User: What is the target?

Model: It is a DUF4390 domain-containing protein from a Spirochaetales bacterium, possibly just one domain of it. The binder is a 126-residue nanobody.

User: Here are the sequences. Where do the two meet?

Target: MLWPSYLNAVSKKSNLPRTLLYVFLLSLLFPLDLRPLETTYLPTAEPRTVQILACLTPGEVSRLQEALKDGYRSEISFTLRIYEARKTVFFGDTLLYEAQHTYTAWWDPVGREYLLATPSGEQFHHPFWEQFYSRYTHSPLFRLPALKGMRMYTTCQVVLKPQLFNPPLQILNSVGQSKSIASSWLRMDWAP

Starting nanobody: QVQLQESGGGLVQAGGSLRLSCAASERIDSIYLVGWFRQGPGKEREFAAAINLSSGRKYYADSVKGRFTISRDNDKNTVYLQMNSLKPDDTAVYYCAADTTDEDVMIRSYKLYDYWGQGTQVTVSS

Predicted starting complex, target first:
């Protein structure tokens, strides 16, 4: 009897139970049904600074590590916004300030090291996973402007793009392309 | 110290176009954000557009989105504001402003920019 007919039928509906992982098909379709990427604020030593931590699940960590070793690039963006809360409910809050820090990461098989780059071109070299992962998941310090309002709050978000295809593989982007994973916006009332 | 100079203002009929320029007197290595603000009679300066020179990201106020385009010339230390389909309500003094504190920011509050040009008048006649 045809095993493929059961597997193909499940893949067509995608709504079916994930029990089909019992088959040899462990590699491709991990259920990503719930766990949003989470973020948190880290304590900092300097006044008027904020640091954001990306909290990856074990599954997200594994996918990141595999993607890098397979020659893909991964991007992580840390965004911080400052709003002035309105005095009435008829108007939306006013966005005063937004800052974003972005890392692009890849594995260099020749140098046998992980690399991180900023949009300005600064690069960081990490031969070992642990030091790379720490820098990748910890934002640079956000330096807050001098705040003047009495009703201000900060929000932050992390966005992860774990599989950006390099130019030779653009032909494969139509099917195997990973989507961005974004955390919820995390609010913190007026930061000093 | 960064000095900014606007140019390109003038009188134009409704539906017309103007291109404003903001030239920096110093090297732009330390300028991460350039914003355009406008101030109509009796009003506060309001945000029009901004470009982050590090990331290339562009931002527009809703009132100008689709009509205004911000751009940069890397070789000339200059940021441009192309203003199309101008309306009488666009009449204002236009200011450029710069921020040098962080490489990937967007700032909508005029109170948070440290460096300002002198302004250029744009008048849109009916």
């Amino acid at each position: 009897m045809l095993w493929p007919s059961y597997l193909n039928a499940v893949s067509k509906k995608s709504n079916l139970p994930r029990t089909l992982l019992y088959v040899f098909l462990l590699s491709l379709l991990f259920p990503l049904d719930l766990r949003p990427l989470e973020t948190t604020y880290l304590p900092t030593a300097e006044p008027r600074t904020v640091q954001i931590l990306a909290c990856l699940t074990p599954g997200e960590v594994s996918r990141l590590q595999e993607a890098l070793k397979d020659g893909y690039r991964s991007e992580i963006s840390f965004t911080l916004r400052i709003y002035e809360a309105r005095k009435t409910v008829f108007f939306g809050d006013t966005l005063l300030y937004e800052a974003q820090h972005t890392y692009t990461a890849w594995w260099d098989p020749v140098g046998r090291e992980y690399l991180l780059a900023t949009p300005s071109g600064e690069q960081f070299h990490h031969p070992f996973w642990e030091q790379f992962y720490s820098r990748y998941t910890h934002s640079p310090l956000f330096r807050l402007p001098a705040l003047k309002g009495m009703r201000m709050y900060t929000t932050c978000q992390v966005v992860l793009k774990p599989q950006l295809f390099n130019p030779p593989l653009q032909i494969l982007n139509s099917v195997g392309q990973s989507k961005s994973i974004a955390s919820s916006w995390l609010r913190m009332d007026w930061a000093p | 110290q960064v000095q900014l100079q606007e140019s390109g203002g003038g009188l134009v009929q409704a539906g017309g176009s103007l291109r404003l320029s903001c030239a920096a007197s110093e090297r732009i290595d330390s300028i991460y954000l350039v914003g355009w603000f406008r101030q109509g009679p009796g009003k506060e300066r309001e945000f029009a557009a901004a470009i982050n020179l590090s990331s290339g990201r562009k931002y527009y106020a809703d009132s100008v989105k689709g009509r205004f385009t911000i751009s940069r010339d890397n070789d000339k230390n200059t940021v441009y504001l192309q203003m199309n389909s101008l309306k009488p309500d666009d009449t204002a003094v236009y200011y450029c402003a710069a921020d040098t504190t962080d490489e990937d920011v967007m700032i909508r509050s005029y109170k948070l920019y440290d460096y300002w040009g002198q302004g250029t008048q744009v008048t849109v006649s009916s």

Model: The site is a target strand, L95 to Q100, and a loop, P145 to L147. The binder's CDR3 runs along the strand, making backbone hydrogen bonds from D104, M106, R108 and S109, while R57 reaches in from CDR2. Numbering is sequential along each chain, without an antibody scheme. All structures and binding effects here are model predictions, and experiments might show otherwise.

User: True or false: I107T/S109M/L112F strengthens the nanobody's binding.

Model: False; predicted binding gets weaker. In the starting binder, I107 rests against target Y97, S109 bonds to the backbone of L96, and L112 touches Y97 and P145. The mutant has no reliable placement, so its contacts are unknown. A more polar residue at 107 or extra bulk at 109 and 112 could be responsible.

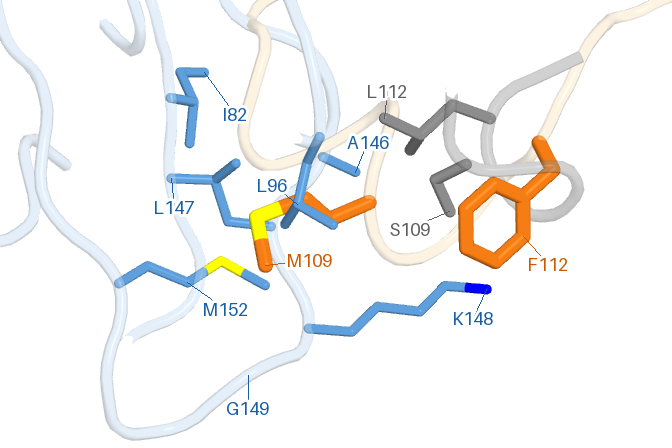
S109M and L112F overlaid on the earlier pose near target L96, A146 and L147, with old side chains gray, new ones orange and target residues blue. Throughout, dashed lines are the polar contacts of just the one model drawn; a bond that most other predictions lack is treated as absent in the text.

User: Is binding better after R57S/V105L/M106F, or not?

Model: Not. It's predicted to be worse. Binder R57 forms a salt bridge with target E98 and a hydrogen bond to Q100, which serine is probably too short to keep. V105 lies against Y97 and A99, and M106 against L95 and E98, so bulkier replacements might crowd the strand. No dependable pose emerges to separate these effects.

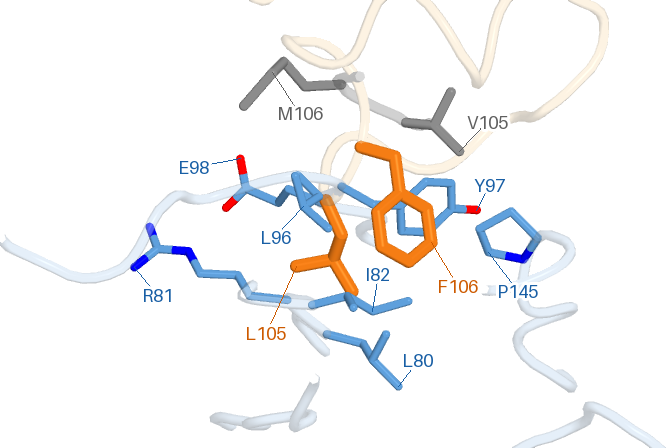
M106F and V105L overlaid on the earlier pose near target L96, Y97 and E98.

User: Any binding benefit from R57W/D104H/R108W?

Model: None. It's a predicted liability. Three charged binder residues become rings: R57, the partner of target E98, and D104 and R108, which pair with the backbone at Q100 and L96. Backbone bonds can survive a substitution, but only if the new side chain fits. With the mutant's position uncertain, no single change can be blamed.

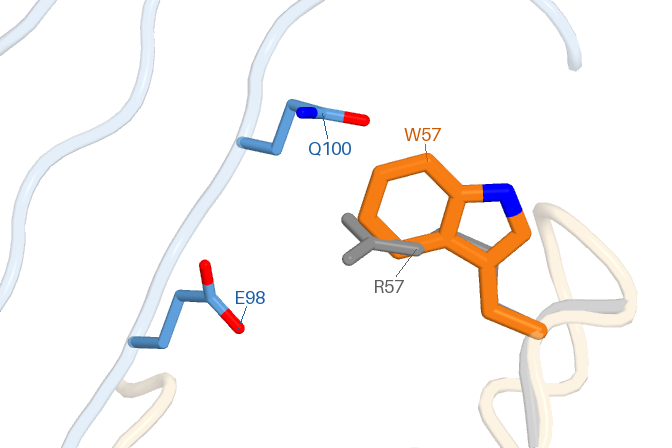
R57W overlaid on the earlier pose beside target E98 and Q100.

User: Is binding to the target diminished in the R57E/D104S/K111E mutant?

Model: Yes, diminished in the prediction, with no clear docking position. Reversing the charge at binder 57 would put a glutamate near target E98, plausibly turning attraction into repulsion. D104S also shortens a side chain lying against Q100, while K111 has no steady contact to lose.

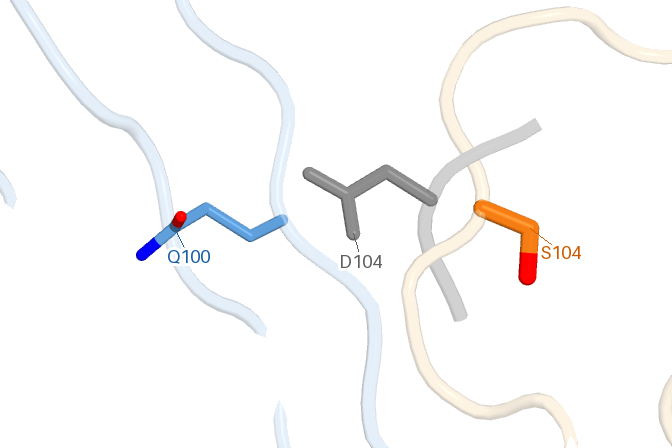
D104S beside target Q100.

User: What would you expect from L112F alone?

Model: Expect weaker binding, likely. Binder L112 nestles against target Y97 and P145, and with phenylalanine the model cannot settle on a pose. Both side chains are hydrophobic, so I infer that the larger, rigid ring is the wrong shape. This substitution could also account for the loss with I107T/S109M/L112F.

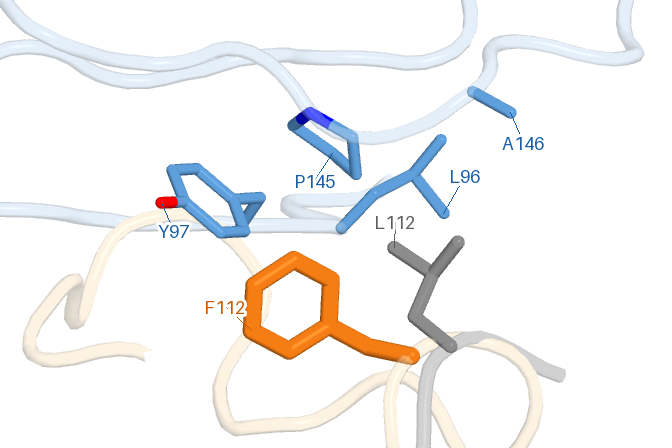
L112F overlaid on the earlier pose near target L96, Y97, P145 and A146.

User: True or false: M106N/I107V/S109V strengthens binding.

Model: False; computed binding weakens, and the placement becomes uncertain. Binder M106 and I107 cover target L95 and Y97, and the shorter asparagine and valine may leave those surfaces more exposed. Valine also removes the hydroxyl at 109, beside L96. The starting nanobody remains the best design so far.

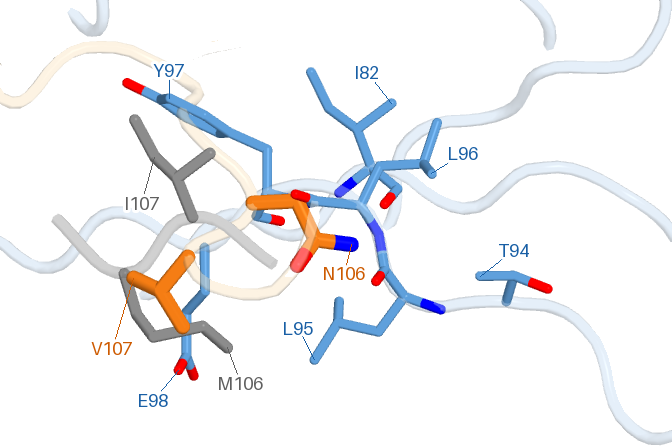
M106N and I107V overlaid on the earlier pose along target L95, L96, Y97 and E98.

User: Is binding better after E103G, or not?

Model: Better, yes, according to the model. Neither glutamate nor glycine at binder 103 makes a steady target contact, so contacts don't explain it. Glycine may let CDR3 bend more easily into the neighboring strand pairing, or losing the charge may help. E103G is carried forward in the best design so far.

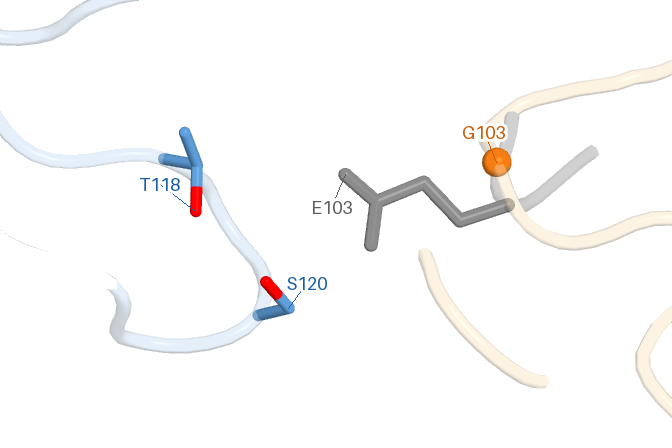
E103G with target T118 and S120.

User: Any benefit from adding I107L/R108Y/S109T?

Model: Yes, a large predicted benefit. Binder L107 touches target Y97, as isoleucine does. R108 contacts L95 and bonds to the backbone of L96; Y108 keeps both interactions and also leans against L96. An aromatic ring plausibly suits two leucines better than a charged side chain does. T109 still touches L96 but loses serine's backbone bond. This mutant cannot apportion the credit, and all three substitutions join E103G in the best design so far.

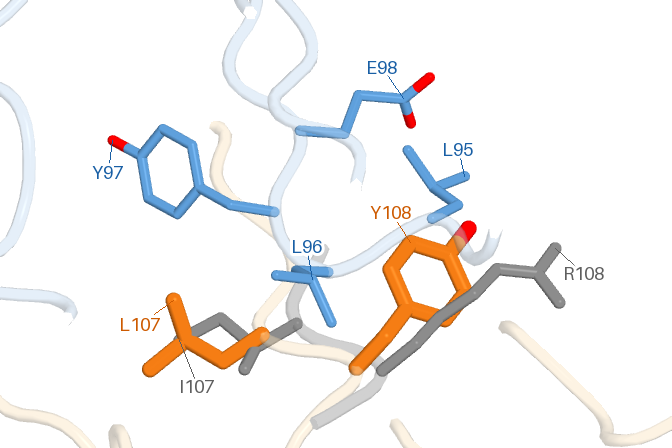
R108Y and I107L beside target L95, L96, Y97 and E98.

User: Is binding diminished when that design receives S55T/Y108R/K111E?

Model: Yes, predicted binding is greatly diminished, and no trustworthy pose remains. Binder S55 and K111 have no steady target contacts, whereas Y108 covers target L95 and L96. Losing the ring is the natural suspect, though the other changes could act indirectly.

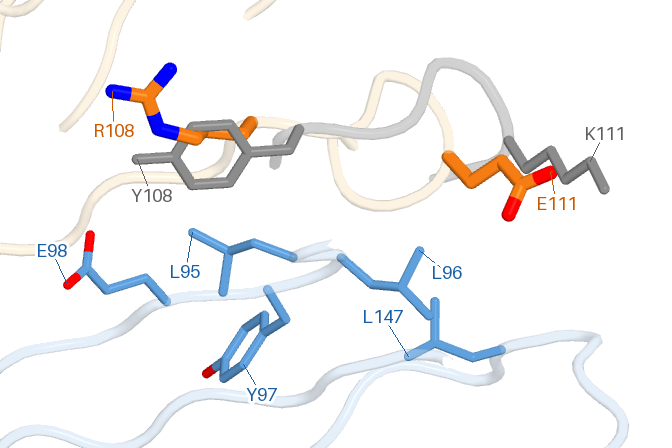
Y108R and K111E near target L95, L96, Y97 and L147.

User: What would you expect from D104F on the best design so far?

Model: Expect much weaker binding, likely. Binder D104 sits against target Q100 and shares a backbone hydrogen bond with it. Phenylalanine alone is enough to leave the complex poorly defined. A large nonpolar ring may not fit this polar end of the pairing, or the loop may need aspartate to hold its shape.

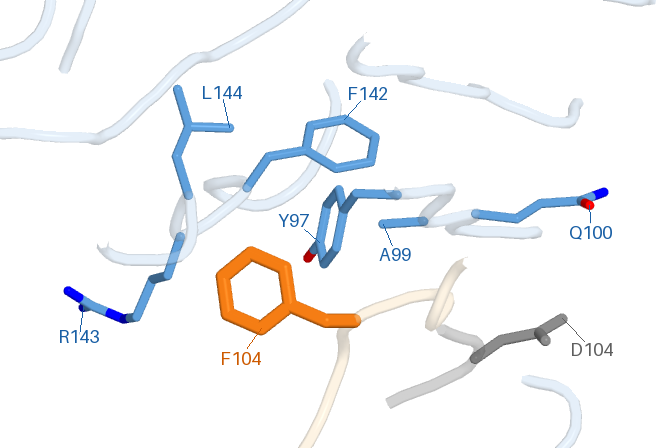
D104F overlaid on the earlier pose near target A99, Q100, F142 and L144.

User: True or false: D102E/D104F/T109I strengthens binding.

Model: False; modelled binding gets far weaker, without a convincing pose. Binder D102 has no steady contact, and T109I enlarges a residue touching target L96. Since D104F alone causes a large loss, this says little about the other two, except that they don't rescue it.

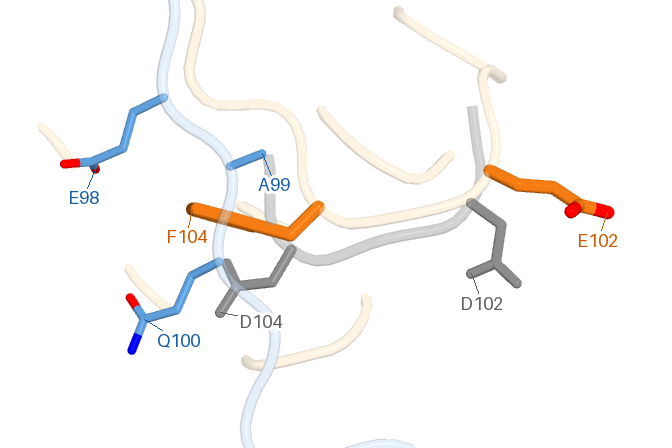
D104F and D102E overlaid on the earlier pose near target E98, A99 and Q100.

User: Is binding better after D104F/M106V/Y108R, or not?

Model: Not. It's far worse in the prediction. These binder positions make the backbone bonds to target Q100, E98 and L96, so the whole pairing is affected at once, and the model cannot place the mutant securely. D104F could be sufficient, leaving valine's own effect unknown.

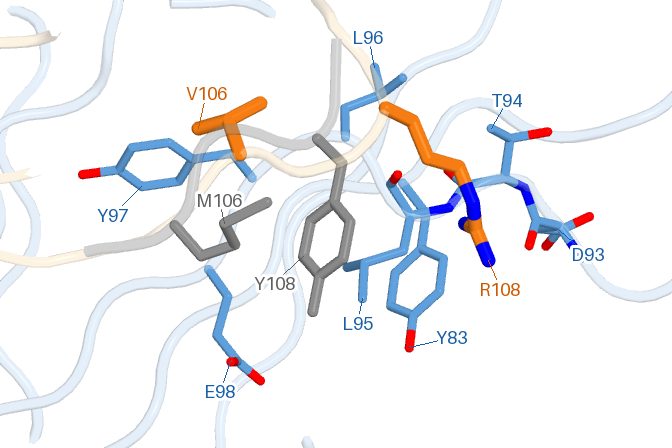
Y108R and M106V overlaid on the earlier pose along target L95, L96, Y97 and E98.

User: Any binding benefit from Y108R by itself?

Model: None. It's a large predicted liability. Restoring arginine removes the binder's ring from target L95 and L96, and the pose becomes unreliable even with L107 and T109 present. Arginine does support a pose in the starting sequence, but in this setting tyrosine matters greatly, probably by covering those leucines.

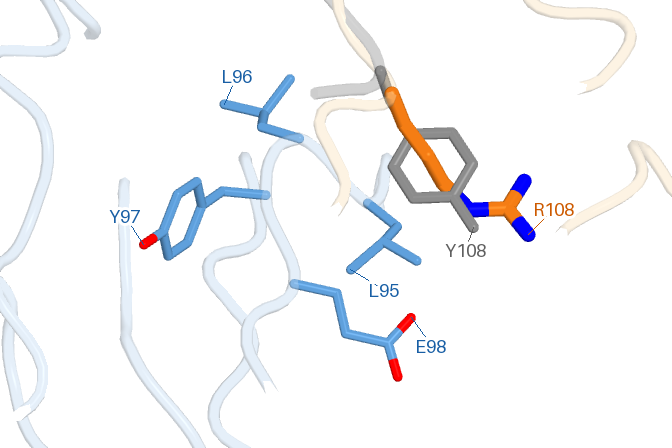
Y108R beside target L95, L96, Y97 and E98.

User: Is binding diminished in the D99G/Y108R/T109I mutant?

Model: Yes, sharply diminished by prediction. Binder D99 makes no steady contact, while Y108 and T109 both touch target L96. The mutant's placement is unresolved, as with Y108R alone, so glycine and isoleucine apparently don't make up for the missing ring.

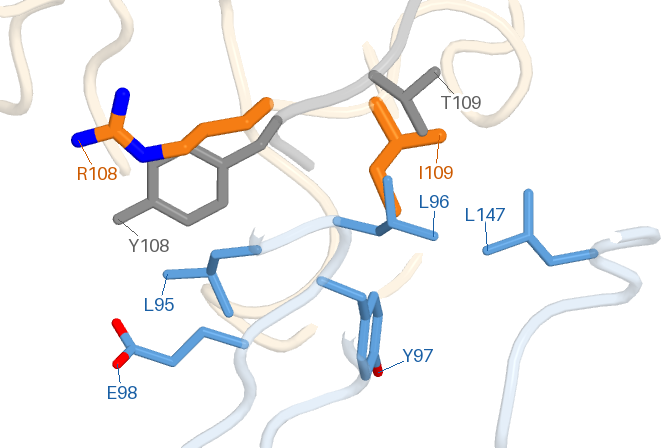
Y108R and T109I overlaid on the earlier pose near target L95, L96, Y97 and L147.

User: What would you expect from L107A?

Model: Expect weaker binding, likely. Binder L107 rests against target Y97, whereas alanine only grazes L96 and Y97. The pose survives, which suggests that the longer hydrophobic side chain adds useful contact without being essential for docking.

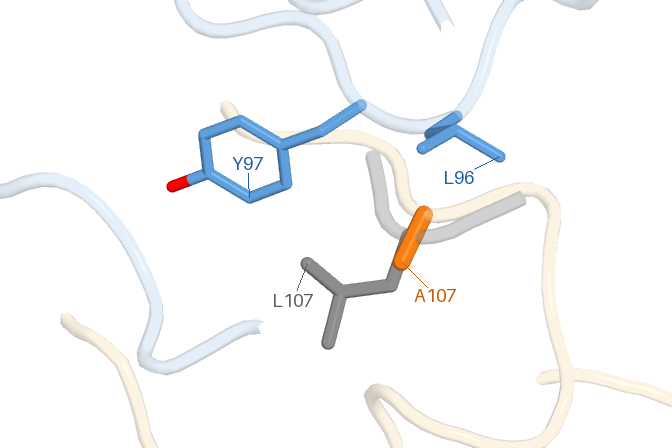
L107A beside target L96 and Y97.

User: Which design is best overall?

Model: It is E103G/I107L/R108Y/S109T, predicted to bind far better than the start, with moderate confidence in its interface.

Final nanobody: QVQLQESGGGLVQAGGSLRLSCAASERIDSIYLVGWFRQGPGKEREFAAAINLSSGRKYYADSVKGRFTISRDNDKNTVYLQMNSLKPDDTAVYYCAADTTDGDVMLYTYKLYDYWGQGTQVTVSS

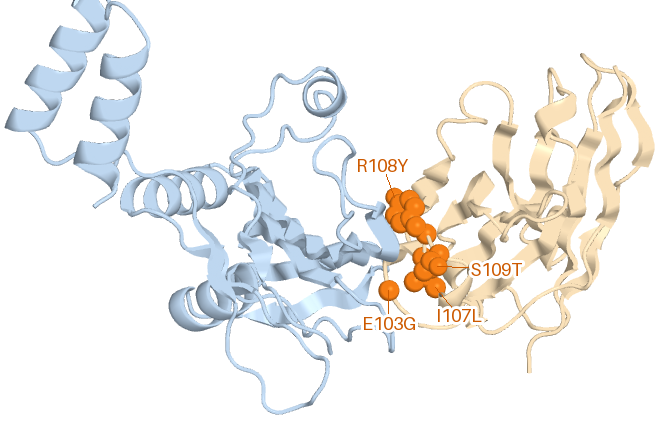
The whole final complex, with the target pale blue, the binder pale orange and side chains that differ from the start as orange spheres.

User: What does this target want from a binder?

Model: The predictions favor a CDR3 paired with the target strand, with backbone bonds from binder 104, 106 and 108 to target Q100, E98 and L96. Around that pairing, they favor tyrosine at 108 over L95 and L96, leucine over alanine at 107 against Y97, aspartate at 104 beside Q100, and leucine at 112 against Y97, P145 and L147. Glycine is preferred to glutamate at 103, despite making no steady contact.

Binder V105 against Y97 and A99, M106, T109 against L96, and R57 complete the interface, but they change only in combinations, so their requirements are less certain. In the final model, R57 keeps its hydrogen bond to Q100 without the E98 salt bridge. The clearest things to avoid are phenylalanine at 104 or 112, a return to arginine at 108, and trimming 107 to alanine.